Mini-ribonuclease 3 and a 66-residue minibinder: learning from side-chain substitutions

The target is Mini-ribonuclease 3, from Bacillota.

Target sequence: MEKSVEQKIQWQFEDYMREIFQMEEADIREYSPLTLAYIGDSIYDLVIKTLVVSRGNRPVNQLHRMTSSLVQASAQSRMMRTLQGLLTEEEHGVYKRGRNAKSVSPAKNQSVTDYRRATGFEALMGYLYLKRDWERMLTLIRTGLDSLEAGDTGEGAGEDGPDGGKAYEERKEDKI

Starting binder sequence: NDSEITVEEALSIFEELVREMGVDLGDNKPLFYWEVRRLHRFGIVRNEREARRVLRELIEINFGDQ

Predicted complex (target, then binder):
Amino acid sequence: MEKSVEQKIQWQFEDYMREIFQMEEADIREYSPLTLAYIGDSIYDLVIKTLVVSRGNRPVNQLHRMTSSLVQASAQSRMMRTLQGLLTEEEHGVYKRGRNAKSVSPAKNQSVTDYRRATGFEALMGYLYLKRDWERMLTLIRTGLDSLEAGDTGEGAGEDGPDGGKAYEERKEDKI
Amino acid sequence: NDSEITVEEALSIFEELVREMGVDLGDNKPLFYWEVRRLHRFGIVRNEREARRVLRELIEINFGDQ
Repeated sequence: MEKSVEQKIQWQFEDYMREIFQMEEADIREYSPLTLAYIGDSIYDLVIKTLVVSRGNRPVNQLHRMTSSLVQASAQSRMMRTLQGLLTEEEHGVYKRGRNAKSVSPAKNQSVTDYRRATGFEALMGYLYLKRDWERMLTLIRTGLDSLEAGDTGEGAGEDGPDGGKAYEERKEDKI
Repeated sequence: NDSEITVEEALSIFEELVREMGVDLGDNKPLFYWEVRRLHRFGIVRNEREARRVLRELIEINFGDQ
């Protein structure tokens, strides 16, 4: 009885949007990492807000605080410490393209690693959304959120070594 | 510390820089406005000094060969 409900929702939303707005076919593999992060940021925000609202009617300032804590670069970066080991080769490639995208330079007392990892995470979310792999996207989000509750503070430094030329967030020489 | 700015002030500074540097954002205007808002939300652009440095760099990265 309940089987296919998720498939019907996925079909209905994306298929109707494409039909109603007469969207052109696009090869999502040709989108830049920042384009993917652009839409992935919105989809992740939507998921988080849906989860927060579903927990009950609350004062708006409390809903805002709960949402903000989960969409910050530091939170997304911590989620990726767990998620990196769970990604397929294809997904890892998308994440790395987003993480390594040419980007602005944060101040030396700010975590460039968190900013770059957040961009990689958002690019991955955008990719999975546009690919219509919504179950995988939501599963990864749940796994990442669970890792935040478990207090997983693993650094993931081995996966993000110096291959991109970036420094880990704790470089003391950049302080200033 | 430099005084904190709102996201609207960060966007205003970005628009000023776009005019000063003579770039046309074209169809990508929503993408750049999204990035400015995101940089502010992430605490990378917190005051006017940071905004002018970082947002100029954002423009240069995307239009430096123009």

The structures here are computed, and every reported effect on binding likewise comes from a computational score of the interface, not from an experiment.

The first design changes one residue in the binder's second helix, Arg38Met. By the model it is much less likely to bind, so the starting binder remains the current lead. In the lead, the binder's Arg38 hydrogen-bonds to the target's Thr119 and forms a salt bridge with the target's Glu122. With methionine, the model no longer settles on a placement it trusts, so no new contacts can be read. A likely reason is charge: methionine is about as long as arginine but neutral, and cannot pair with an acidic glutamate.

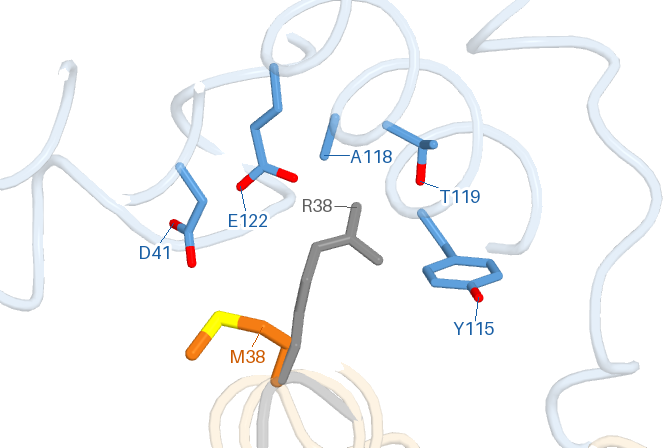
Arg38Met laid onto the earlier design's pose, with the old side chain in gray, the new one in orange and target residues Asp41, Tyr115, Ala118, Thr119 and Glu122 in blue. These views use one predicted model apiece and draw its polar contacts as dashes; the text counts only contacts that most of the models share.

The next design carries Pro30Val, at the binder's second helix. Computed binding stays about the same, and the substitution is not kept. Proline 30 makes only slight contact with the target's Tyr38, whereas valine packs against it. Elsewhere, the binder's Arg41 loses its hydrogen bond to the backbone of the target's Val71. The small gain and the small loss may offset each other, though the contacts alone cannot prove it.

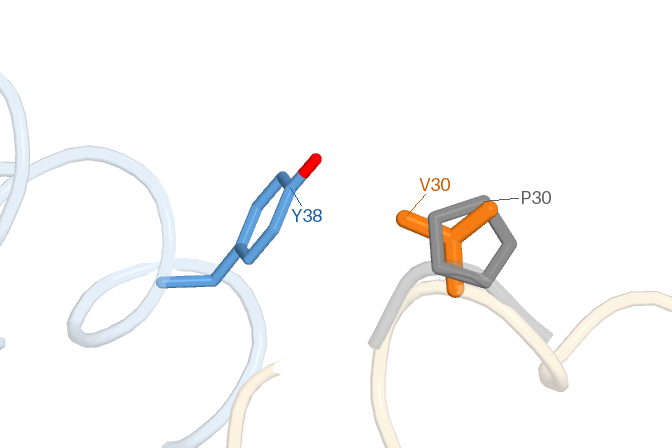
Pro30Val beside target residue Tyr38.

Two substitutions arrive together in the following design, Leu31Phe + Val54Asp, one in the binder's second helix and one in its third. The pair is predicted to destabilize the complex, and the current lead stands. Leu31 packs on the target's Tyr38, while phenylalanine shifts to the target's Leu34. Val54 packs on the target's Val104, but aspartate only grazes Pro106. Around them, the binder's Arg38 gains contacts with Asp41 and Tyr115, yet Trp34 loses its packing on Asp41, Leu39 its packing on Val104, and Arg41 its hydrogen bond to the Val71 backbone. Putting a charged aspartate where a greasy valine met another valine is a plausible cause, but the two changes are not separated here.

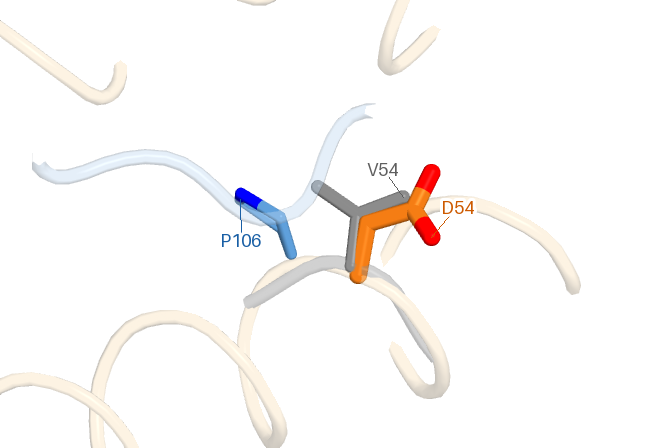
Val54Asp, with the old binder laid onto the new pose, near target residue Pro106.

The next design makes a single aromatic exchange near the end of the binder's second helix, Phe42Trp. It is more likely to bind, by the model, and becomes the current lead. Phe42 already packs on the target's Gln72, Ala73, Tyr115 and Ala118. Tryptophan keeps all four contacts, adds packing on Glu122, and forms a hydrogen bond to the backbone of Val71. The inferred advantage is that tryptophan is a larger aromatic that also carries a polar N–H group, so it can cover more surface and still hydrogen-bond.

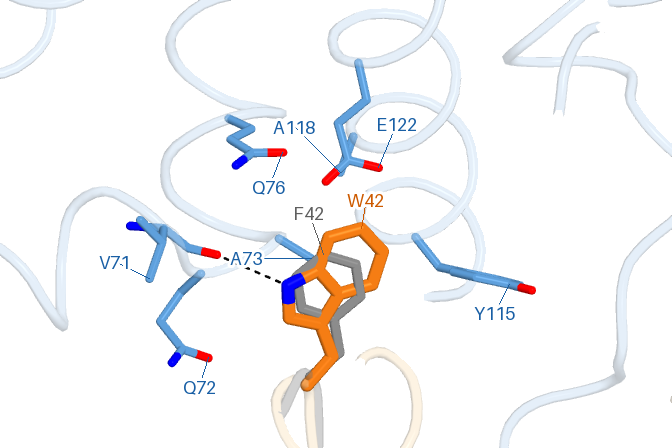
Phe42Trp among target residues Val71, Gln72, Ala73, Gln76, Tyr115, Ala118 and Glu122.

With Trp42 in place, a design combines Arg38Glu + Leu58Val, in the binder's second and third helices. Computed binding goes down sharply, and neither substitution is carried forward. The lead's Arg38 holds Thr119 and Glu122 on the target, and its Leu58 packs on the target's Val104. The model finds no placement of the double variant that it trusts, so the fate of either contact is unknown. Glutamate at 38 would set a negative charge against the negative Glu122, which probably hurts, but this design cannot say how much the milder leucine-to-valine change contributes.

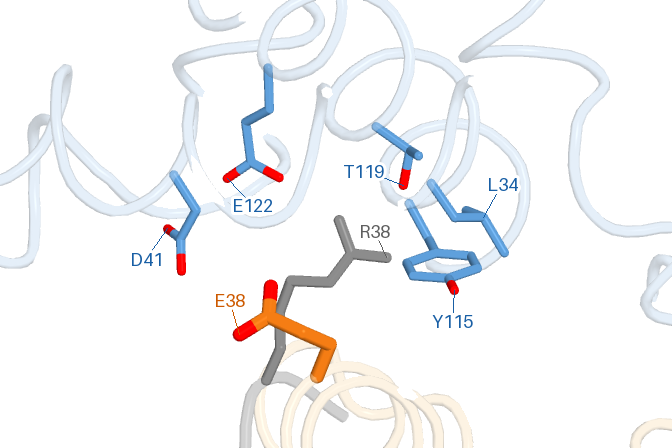
Arg38Glu facing target residues Leu34, Asp41, Tyr115, Thr119 and Glu122.

Attention moves to the binder's third helix with Glu57Ser. This design is predicted to destabilize the complex by a large margin, so the lead keeps its glutamate. Glu57 packs on the target's Val104 and Ser105 and hydrogen-bonds both to Ser105 itself and to its backbone. Serine only skims the same two residues and makes neither hydrogen bond. The binder's Leu31 and Glu35 pick up packing on Leu34 and Tyr115, but Gly43 loses its backbone hydrogen bond to Gln110. Serine is polar too, but it is shorter and lacks the carboxylate, which likely explains the lost hold on Ser105.

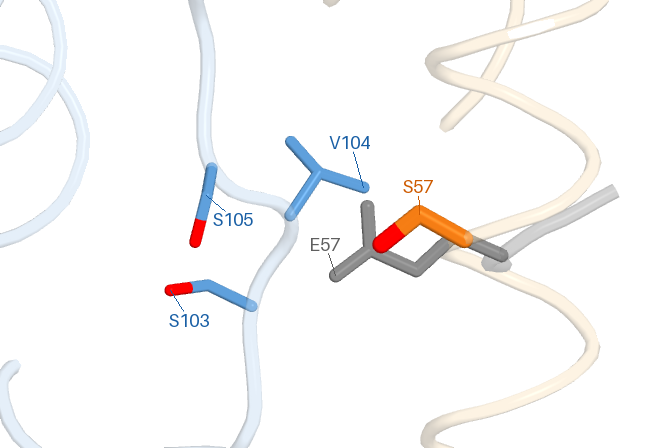
Glu57Ser at target residues Ser103, Val104 and Ser105.

Another pair follows, Ile44Tyr + Leu58Tyr, the first in the loop after the binder's second helix and the second in its third helix. Together they make the design more likely to bind, by the model, and both enter the current lead. Ile44 packs on the target's Pro106 and Tyr115. Tyrosine keeps those contacts, adds packing on Gln110, and hydrogen-bonds to the backbone of Ser111. At 58, leucine and tyrosine alike pack on Val104, while the binder's Leu39 loses its own packing there. The new contacts gather around Tyr44, whose ring and hydroxyl can pack and hydrogen-bond at once, but the pair was scored together, so the gain cannot be assigned to either residue.

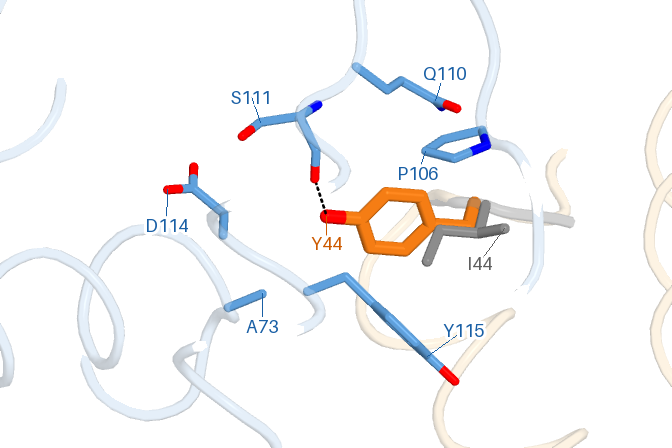
Ile44Tyr among target residues Ala73, Pro106, Gln110, Ser111, Asp114 and Tyr115.

Position 30 of the binder returns with Pro30Phe. Computed binding is again essentially unchanged, and proline stays. Phenylalanine makes no lasting contact with the target, where proline had only brushed Tyr38. The binder's Leu31 and Trp34 gain packing on Leu34, and Arg38 gains a hydrogen bond to Tyr115, while Ile61 loses its packing on Ser103. A large aromatic group that finds no steady partner has little to offer directly, which fits the flat result.

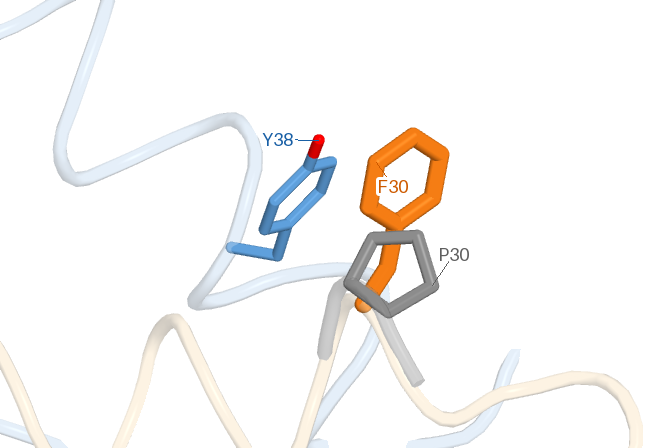
Pro30Phe near target residue Tyr38.

The next design places a proline in the binder's third helix, Glu57Pro. It is less likely to bind, by the model, and is set aside. The lead's Glu57 packs on Val104 and Ser105 and makes its two hydrogen bonds at Ser105; proline touches Ser105 only lightly. The binder's Asn62 gains packing and a hydrogen bond at Lys102, and Glu35 gains packing on Tyr115. Against that, Arg53 loses its hydrogen bond to the Ser105 backbone, and Val54 and Tyr58 lose their packing on Val104. Proline's side chain has no polar group to replace the carboxylate, a probable part of the loss.

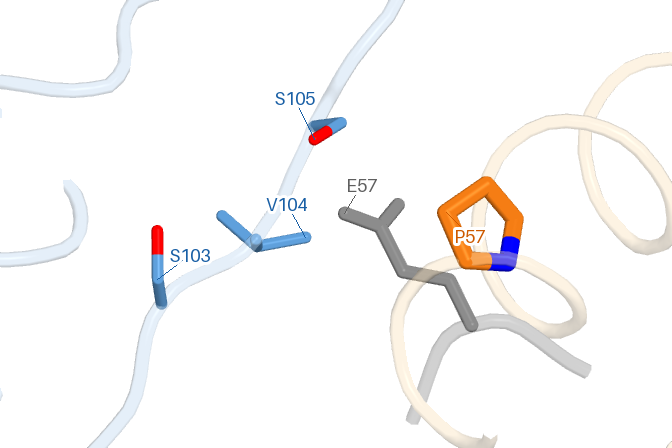
Glu57Pro at target residues Ser103, Val104 and Ser105.

A double substitution, Trp42Gln + Ile61Asp, then replaces two hydrophobic side chains of the binder, one in each of its contacting helices. Computed binding drops steeply, and the lead is unchanged. Trp42 packs on Gln72, Ala73, Tyr115, Ala118 and Glu122 and hydrogen-bonds to the Val71 backbone, while Ile61 packs on Lys102, Ser103 and Val104. The variant has no placement the model is sure of. Losing two nonpolar surfaces for polar or charged groups is the likely trouble, with the shares of each unknown.

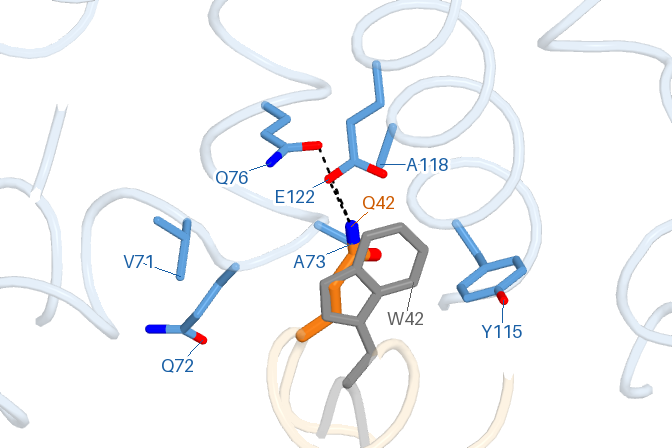
Trp42Gln among target residues Val71, Gln72, Ala73, Gln76, Tyr115, Ala118 and Glu122.

Next comes Trp42Arg + Tyr44Ala, at two neighboring positions of the binder. The design is predicted to destabilize the complex severely, and both aromatic residues remain in the lead. Trp42 makes the contacts just described, and Tyr44 packs on Pro106, Gln110 and Tyr115 while hydrogen-bonding to the Ser111 backbone. Once more no reliable placement emerges. Two aromatic rings disappear at once, which probably strips away much of the packing, but the design does not show which loss matters more.

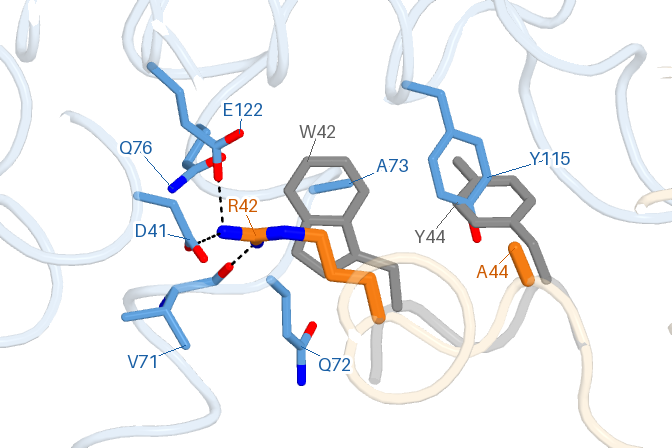
Trp42Arg and Tyr44Ala near target residues Asp41, Val71, Gln72, Ala73, Gln76, Tyr115 and Glu122.

In the binder's third helix, a design joins Glu50Asp + Ile61Tyr. Computed binding goes down, and neither change is kept. Position 50 is marginal in both versions: glutamate lightly touches Gln110, aspartate lightly touches Ala107. Ile61 packs on Lys102, Ser103 and Val104, but tyrosine keeps only Lys102. The binder's Arg53 gains a hydrogen bond to the Pro106 backbone, whereas Glu57 loses its packing on Val104 and its hydrogen bond to the Ser105 backbone, and Tyr58 loses Val104. The bulkier, more polar tyrosine may suit this spot less well than isoleucine, although the paired change leaves that unproven.

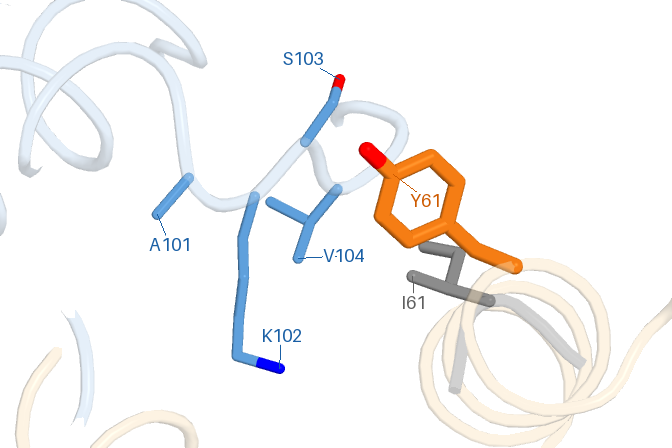
Ile61Tyr at target residues Ala101, Lys102, Ser103 and Val104.

The loop position is then tested alone with Tyr44Met. By the model this design is far less likely to bind, and tyrosine stays. Methionine packs on Ser111 and Tyr115 but gives up Pro106, Gln110 and the hydrogen bond to the Ser111 backbone. The binder's Gly43 also loses its backbone hydrogen bond to Gln110. Methionine is hydrophobic but has neither ring nor hydroxyl, a reasonable explanation for the weaker hold.

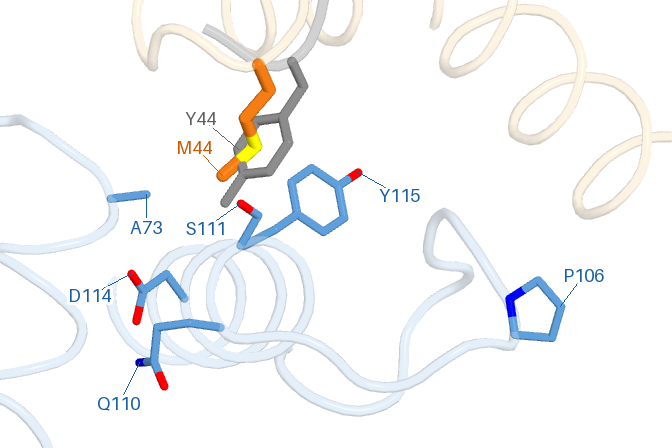
Tyr44Met among target residues Ala73, Pro106, Gln110, Ser111, Asp114 and Tyr115.

Glu57Trp brings a large aromatic to the binder's third helix. It is predicted to destabilize the complex, so glutamate is retained. Tryptophan packs on Ser103, Val104 and Ser105, more of the target than glutamate covers, but makes no hydrogen bond to Ser105. Arg38 gains one to Tyr115, while the backbones of Arg41 and Gly43 lose theirs to Gln72 and Gln110, and Arg53 loses its bond to the Ser105 backbone. Here extra packing apparently does not make up for the missing carboxylate.

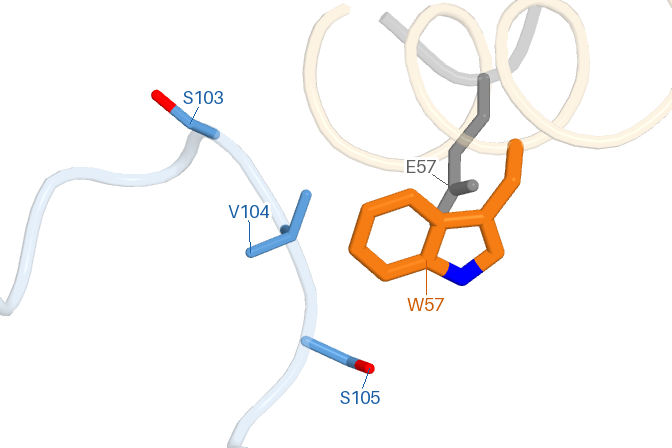
Glu57Trp at target residues Ser103, Val104 and Ser105.

Arg38Glu now appears by itself in the current lead. The computed loss is again large, and arginine is kept. The hydrogen bond to Thr119 and salt bridge with Glu122 belong to the lead; the variant gives no dependable placement to compare. Reversing the charge opposite Glu122 is the likely problem, and this design shows that the substitution is damaging without any change at position 58.

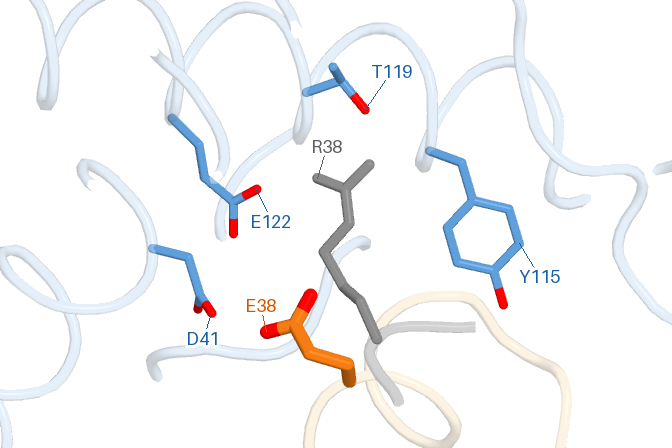
Arg38Glu facing target residues Asp41, Tyr115, Thr119 and Glu122.

The same binder position is also tried as Arg38Asn. This design is much less likely to bind, by the model, and the lead does not change. Arginine's contacts with Thr119 and Glu122 are again the ones at stake, and again the model commits to no placement. Asparagine is polar but shorter and uncharged, so it probably cannot replace the pairing with Glu122.

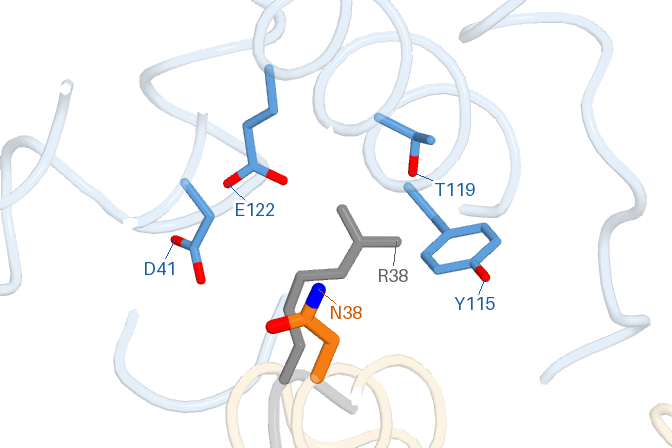
Arg38Asn facing target residues Asp41, Tyr115, Thr119 and Glu122.

The best design overall therefore carries Phe42Trp + Ile44Tyr + Leu58Tyr. It is predicted to bind far better than the starting binder, and the model is confident of its interface.

Final binder sequence: NDSEITVEEALSIFEELVREMGVDLGDNKPLFYWEVRRLHRWGYVRNEREARRVLREYIEINFGDQ

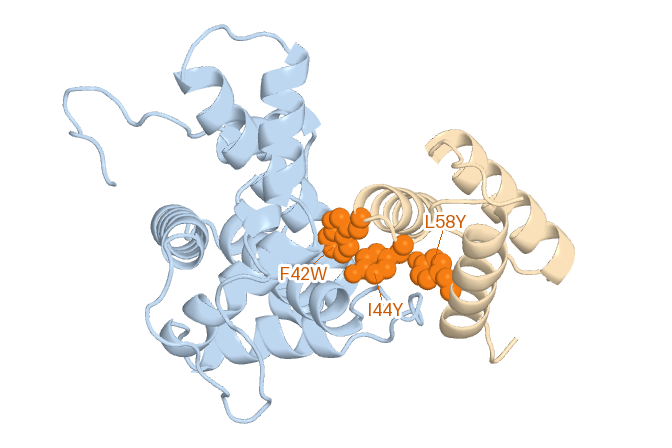
The whole final complex, target in pale blue and binder in pale orange, with the side chains that differ from the start shown as orange spheres.

What the predictions favor on this target is a binder that matches each patch with its own chemistry. Opposite Thr119 and Glu122, binder position 38 calls for arginine: neutral methionine, neutral asparagine and acidic glutamate all cost heavily. Around Gln72, Ala73, Tyr115 and Ala118, position 42 favors a broad aromatic, with tryptophan ahead of phenylalanine; glutamine and arginine fared badly there, though only alongside other changes. Near Pro106, Gln110 and Ser111, position 44 favors tyrosine, and methionine is a poor replacement. At Ser105, position 57 favors glutamate over serine, proline and even a well-packed tryptophan.

Other lessons are softer. The Val104 patch seems to prefer nonpolar contact from positions 54 and 61, since designs with aspartate at either did worse, but always with a second substitution present. Tyrosine at 58 is acceptable in the best design, its separate value unknown. Position 30 appears tolerant and offers little to gain. The predictions advise against removing the positive charge facing Glu122, trading the aromatics at 42 and 44 for smaller or polar groups, or giving up the carboxylate at Ser105 for more packing.